# Side-chain changes in a minibinder against a VOC family protein

The target was a VOC family protein from Actinomycetes.

Target sequence: MADHDAEHAGRARLSHLGFYVRDLDRQAEFYKKVFRLVETDRGVSGAGDPIVFLTGDSSEHHQLVLTAGLPADAERTWLNQVSFRVASLHDLQAFAGWLTECGVTPSATVSHGNAWSIYFPDPEGNNVEVYASSPWYVPQPFREPIDLTRPTQELLDETFASVKNNGEFAPIDTWTEQLDRRLATAESAS

Starting binder sequence: SEAERLLRRLLRDGDIFTYLREERRDGSIYIYILDRDEIVYDFDIFREDGELRYEVNIRRFEDRR

This is the structural model for those sequences.
Amino acid sequence: MADHDAEHAGRARLSHLGFYVRDLDRQAEFYKKVFRLVETDRGVSGAGDPIVFLTGDSSEHHQLVLTAGLPADAERTWLNQVSFRVASLHDLQAFAGWLTECGVTPSATVSHGNAWSIYFPDPEGNNVEVYASSPWYVPQPFREPIDLTRPTQELLDETFASVKNNGEFAPIDTWTEQLDRRLATAESAS
Amino acid sequence: SEAERLLRRLLRDGDIFTYLREERRDGSIYIYILDRDEIVYDFDIFREDGELRYEVNIRRFEDRR
């Protein structure tokens, strides 16, 4: 049977996330300013809570949804982190400068070997990450401090030095090719 | 230029271990090439007075930790 499979169920893709906030306008203004997001809509949810929709990508009506109604007695929302990606290490370094202009102090700047990251709080203390992918793979978790004020090429050398002797180290493209095969196998098995 | 010709040769025939290309917001491009002998080629590609320029710095990998 040559053409027996004209259609199969596709893999769903992560699209957006939402979380409860205590002060909707303050939180929305933070994410709009820091990440230059556009508010696409706002309203009231079916449960009666004010809600705001934000995106930085025109292919998605929203990437981030903020909903008021976090109880006054909650210390914080149950969100470990929310993460945003920038295109390059140099862009991440520029983003660190932008955070300073916004009056935001990072809680950490680190290398994960396969990525570089800035961690910082939003106005309600939720952990936010901005990261750029590196050209290398090392098993996770992996975390070392890094100084994003240094020249890009020095950070590249430092990161390569930190991962090159790991027994499972690989160039990212090699690792990605292996992951693609694993993903294809998992999809076919269903 | 010599830098441009070197980049083309590396991409065609080089024994490249790591390739990374970053396009900056001003339109300039940084290319990091690490070969299997741990030689690093830092290319900067940019416009100066309307002219496209290629610069390269060639160095042995250095552990800067």

All structures and binding effects described here were computed rather than measured.

## The C-terminal tail and the first strand

The first mutant carried R64Y, in the binder's tail, and was predicted to bind about as well as the starting design. R64 had only grazed target R150, whereas the tyrosine lay against target E154 and D157. The added contact brought no evident benefit, so the starting design remained the parent sequence, the best design so far and the basis for the next mutant.

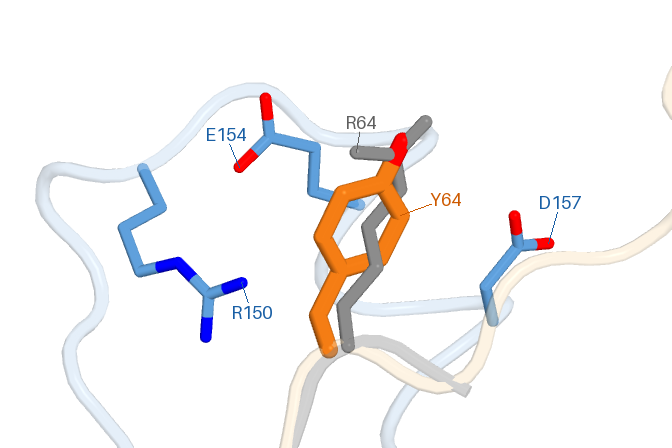
R64Y, with the old side chain in gray, the new one in orange, and target R150, E154 and D157 in blue. Here and below, any dashes link polar atoms that lie close in one sampled model; the text counts only contacts that most of the models share.

With E22D, in the binder's first strand, predicted engagement with the target faded sharply. E22 had rested against target S88 and hydrogen-bonded to the backbone of target L89, but the mutant could not be placed reliably on the target. Aspartate keeps the charge and is one methylene shorter, which suggested that reach mattered here. E22 was retained.

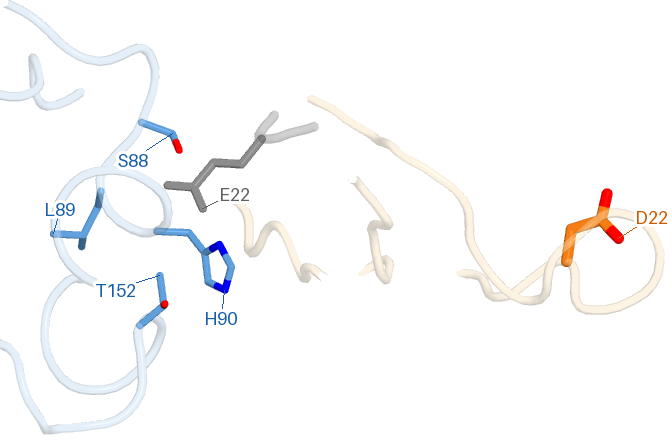
E22D, superimposed on the parent's pose, with target S88, L89, H90 and T152.

## The face against the target helix

As a result of L34I, in the second strand, predicted affinity was gained. Both side chains packed against F160 on a target helix, and binder R65 picked up a contact with target A161. Isoleucine branches at the β-carbon and favors strands, so it may have steadied this part of the binder. The mutant became the parent sequence.

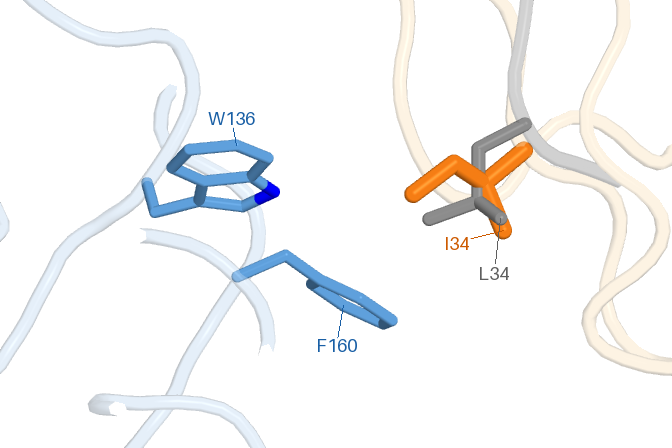
L34I beside target W136 and F160.

Y32Q, on the same strand, amounted to a large downgrade in modelled binding. Y32 had packed against target W136 and L156 while hydrogen-bonding to target D157; glutamine merely brushed L156. The binder also shifted, losing the hydrogen bond from its E22 to target L89 and the contact from its D63 to target A161. The tyrosine appeared to hold the wider interface in register, and it stayed.

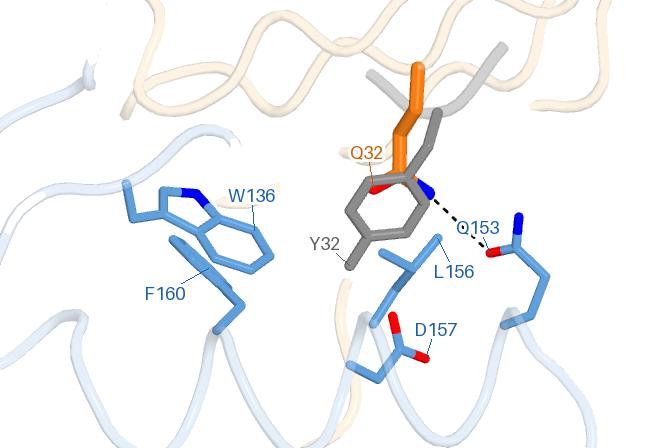
Y32Q among target W136, Q153, L156, D157 and F160.

The computed verdict on Y30H was a probable loss in affinity. Y30, also on the second strand, had leaned on target L156, but histidine made no lasting contact with the target. Its smaller, more polar ring was presumably a poorer partner for leucine. The change was dropped.

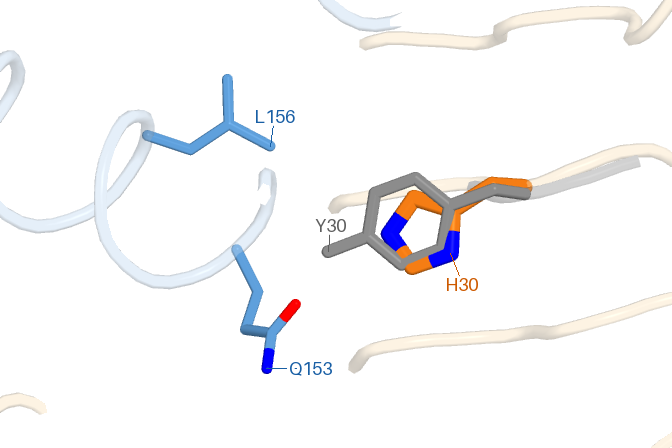
Y30H near target Q153 and L156.

Versus the parent sequence, Y30F was predicted to bind equally well. Phenylalanine preserved the packing against target L156. Taken with the histidine mutant, this implied that the position relied on a hydrophobic ring and had little use for the hydroxyl. With nothing gained, Y30 remained.

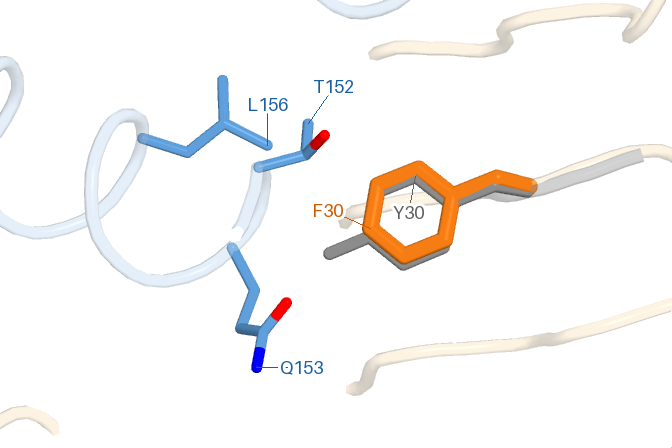
Y30F with target T152, Q153 and L156.

The F61E mutant's engagement with the target fell steeply in the prediction. From the binder's C-terminal loop, F61 had covered target D157, F160, A161 and K164. Glutamate still touched F160 and formed a salt bridge with K164, and binder R64 gained a contact with target D157, but binder D63 and R65 both lost target A161. An ion pair apparently could not replace broad aromatic packing, so F61 was kept.

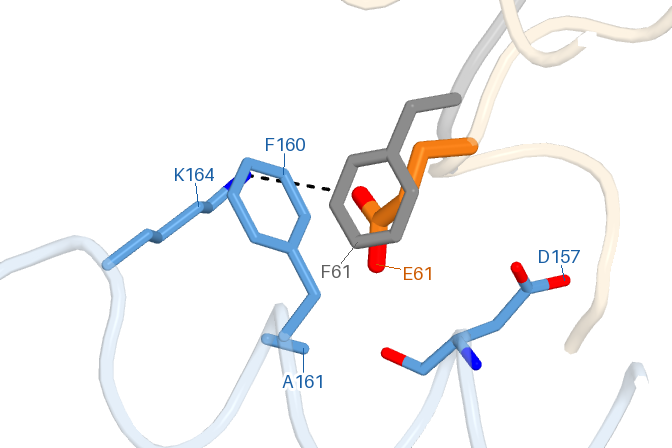
F61E facing target D157, F160, A161 and K164.

Predicted affinity was lost as a result of I34M. Methionine met target F160 as isoleucine had, and binder E38 even gained a contact with that ring, so the contacts did not explain the decline. Isoleucine had now outperformed both leucine and methionine, consistent with a preference for a less flexible, β-branched residue in this strand. I34 stayed.

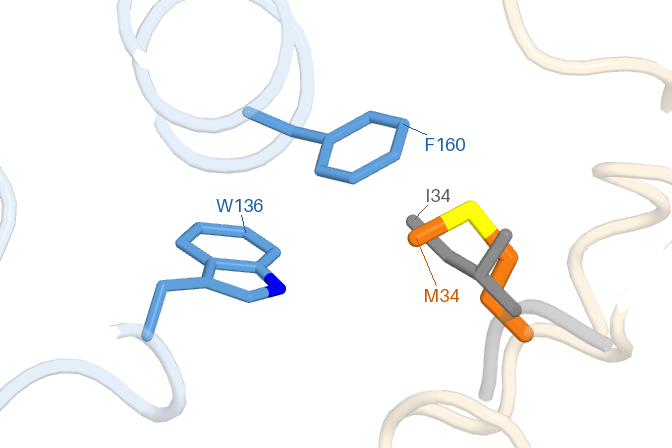
I34M beside target W136 and F160.

## The binder's loops

R25S could be regarded as neutral for predicted binding. R25, in the loop after the first strand, had sat near the like charge of target R36, while serine made no consistent target contact. Any repulsion relieved was probably weak, as can happen when flexible charged groups are screened by water. The change was not adopted.

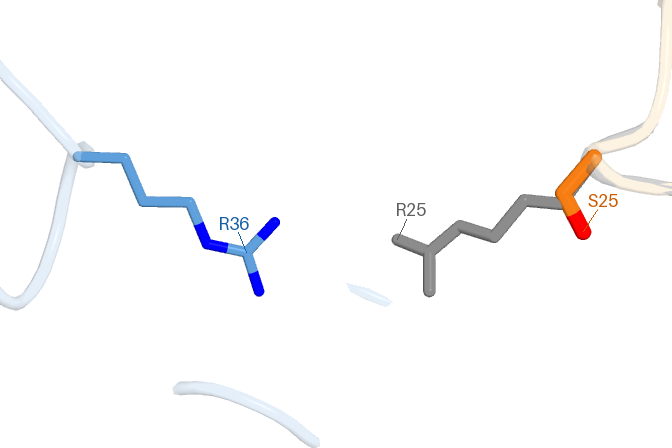
R25S and target R36.

For D63V, the calculations pointed to no real difference in affinity. D63, in the binder's tail, had touched target A161. Valine found no stable partner, and binder R65 lost its own contact with A161. These tail contacts therefore seemed to contribute little, and the parent sequence stood.

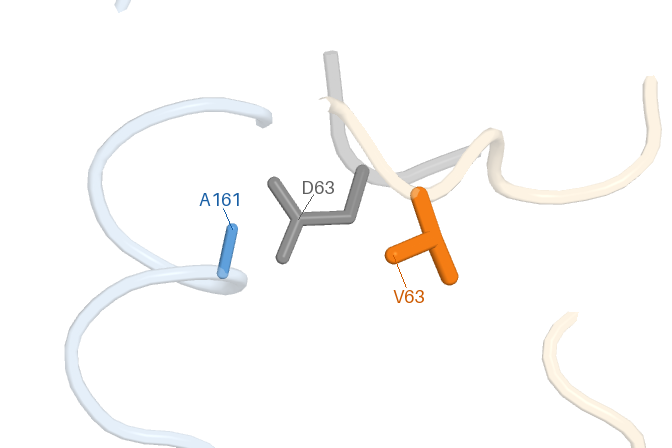
D63V and target A161.

## The strands against the target's loops and helices

Compared with the parent sequence, F17L was expected to bind better. F17, in the first strand, had packed against target F160, F169 and P171, whereas leucine only skimmed F160 and P171. The contacts alone did not account for the gain, although a smaller side chain might have let neighboring residues settle more comfortably. F17L joined L34I in the parent sequence.

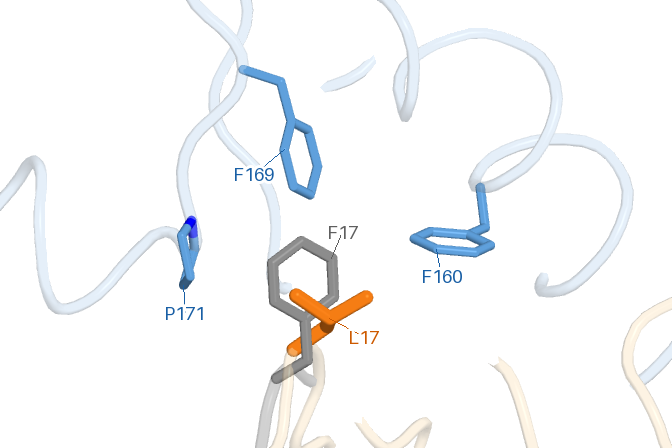
F17L with target F160, F169 and P171.

Modelled engagement weakened greatly in the Y32N mutant. Asparagine kept a contact with target L156 but lacked the tyrosine's packing against target W136 and its hydrogen bond to target D157. Both amides tried here had fared badly, suggesting that a polar group was insufficient without a large ring to fill the space and position it. Y32 was retained.

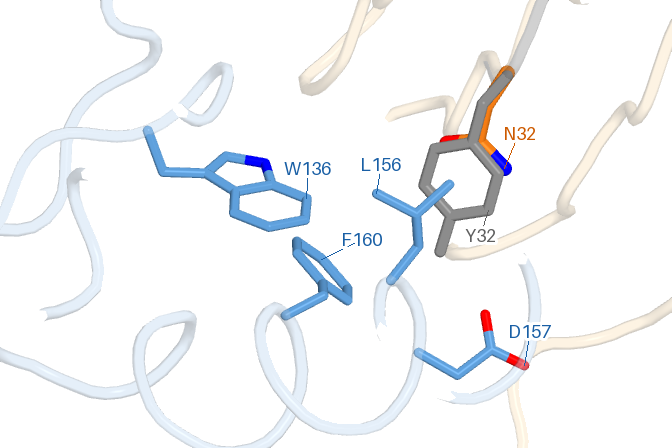
Y32N among target W136, L156, D157 and F160.

L20Y, in the first strand, resulted in a gain of predicted affinity. Leucine had packed only against target P135. Tyrosine kept that contact, extended to target W116 and L156, and hydrogen-bonded to the backbone of target L89; binder E22 also came to rest against target H90. A long aromatic side chain with a polar tip seemed well matched to a hydrophobic site with an accessible backbone group. The change was carried forward.

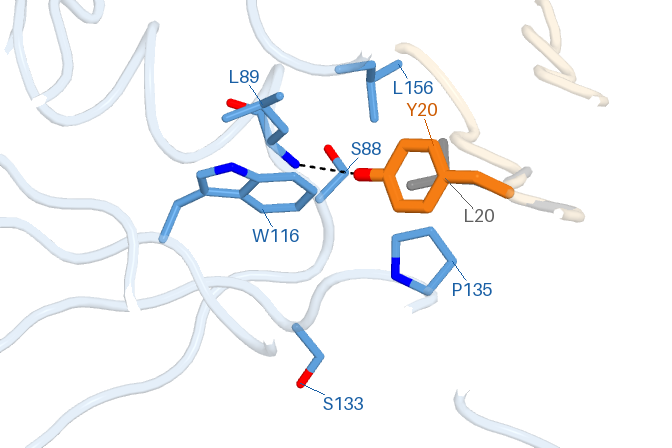
L20Y with target S88, L89, W116, S133, P135 and L156.

Y19F was best viewed as a neutral change for computed binding. Either ring made only glancing contact with target P135. Side chains alternate sides along a strand, so with binder T18 and Y20 facing the target, position 19 probably pointed mostly away. The parent sequence kept Y19.

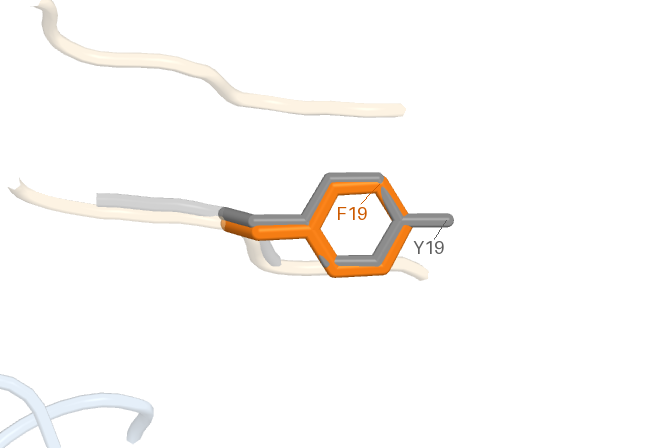
Y19F, with no target residue near enough to be drawn.

The prediction for Y20M read as a likely loss in affinity. Methionine maintained packing against target P135 and L156 but gave up target W116 and the hydrogen bond to the target's L89 backbone. Like leucine, it offered hydrophobic surface without a ring or hydroxyl, although these mutants could not show which feature mattered more. Y20 stayed.

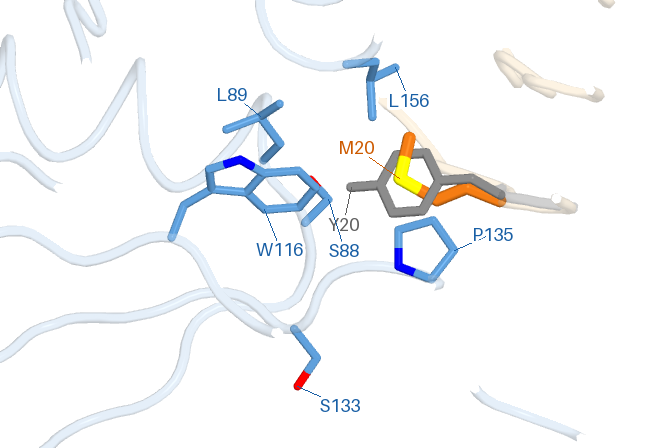
Y20M with target S88, L89, W116, S133, P135 and L156.

Relative to the parent sequence, E22H was predicted to bind about equally well. E22 had contacted target S88 and H90 and hydrogen-bonded to the backbones of target L89 and H90; histidine instead lay against target H90 and T152. Binder Y20 rearranged too, trading target W116 and P135 for S88 and L89 and moving its hydrogen bond from the L89 backbone to that of H90.

The new contacts may have offset those lost. A negative charge thus seemed dispensable at position 22, at least with Y20 present, in keeping with the idea that aspartate had lacked reach. E22 remained in the parent sequence.

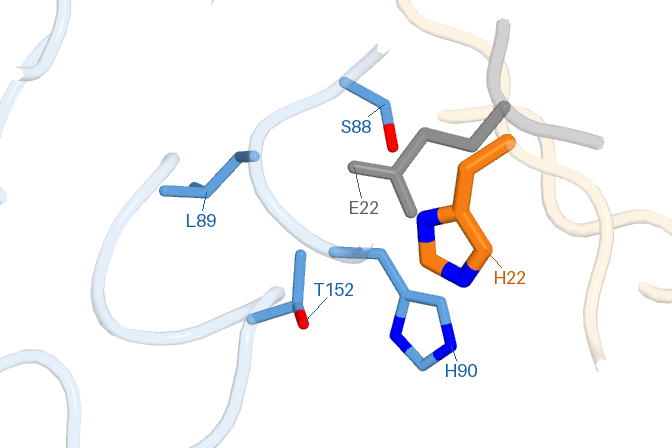
E22H near target S88, L89, H90 and T152.

The Y19R mutant's predicted engagement with the target held steady. Arginine, like tyrosine, scarcely reached target P135. Tolerance of both aromatic and charged residues supported the view that this position lay outside the binding face. The change was not kept.

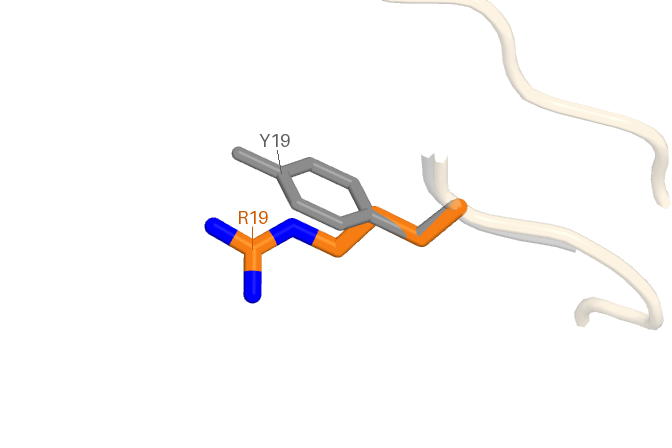
Y19R, with no target residue within drawing distance.

## The complete interface

The best design combined L34I, F17L and L20Y. It was predicted to bind far better than the starting design, and its interface was modelled with confidence.

Final binder sequence: SEAERLLRRLLRDGDILTYYREERRDGSIYIYIIDRDEIVYDFDIFREDGELRYEVNIRRFEDRR

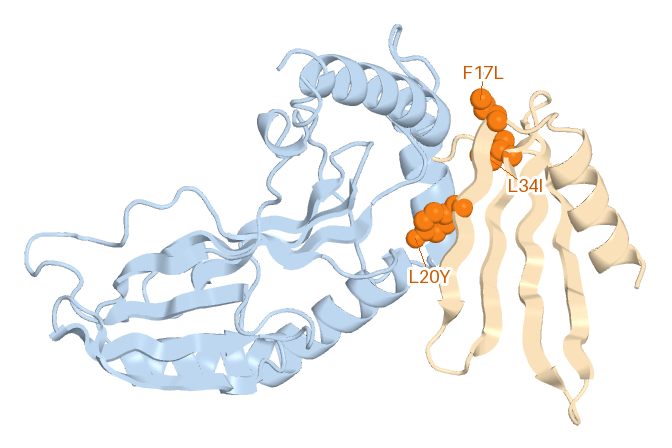
The final complex, with the target in pale blue, the binder in pale orange, and side chains that differ from the start as orange spheres.

The predictions favored a binder that laid hydrophobic side chains along the target helix bearing L156 and F160 and against the loop bearing P135 and W136. Binder position 32 favored tyrosine, which spanned target W136 and L156 and hydrogen-bonded to D157. Position 61 favored phenylalanine over the end of that helix, and position 20 favored a tyrosine reaching target W116 and the L89 backbone. Position 30 accepted tyrosine or phenylalanine. Beside target F160, the preferred residues were aliphatic, with isoleucine at 34 and leucine at 17.

At position 22, glutamate or histidine served, apparently by reaching the target around H90. Binder T18 hydrogen-bonded to target W136, and binder E38 and R59 formed salt bridges with target K164 and D157, respectively, but their importance went untested. The changes tried at positions 19, 25, 63 and 64 made little predicted difference.

The predictions argued against shortening binder residue 22 to aspartate, placing methionine at 20 or 34, and replacing the rings at 30, 32 or 61 with smaller, more polar side chains, even when the replacement offered a new salt bridge.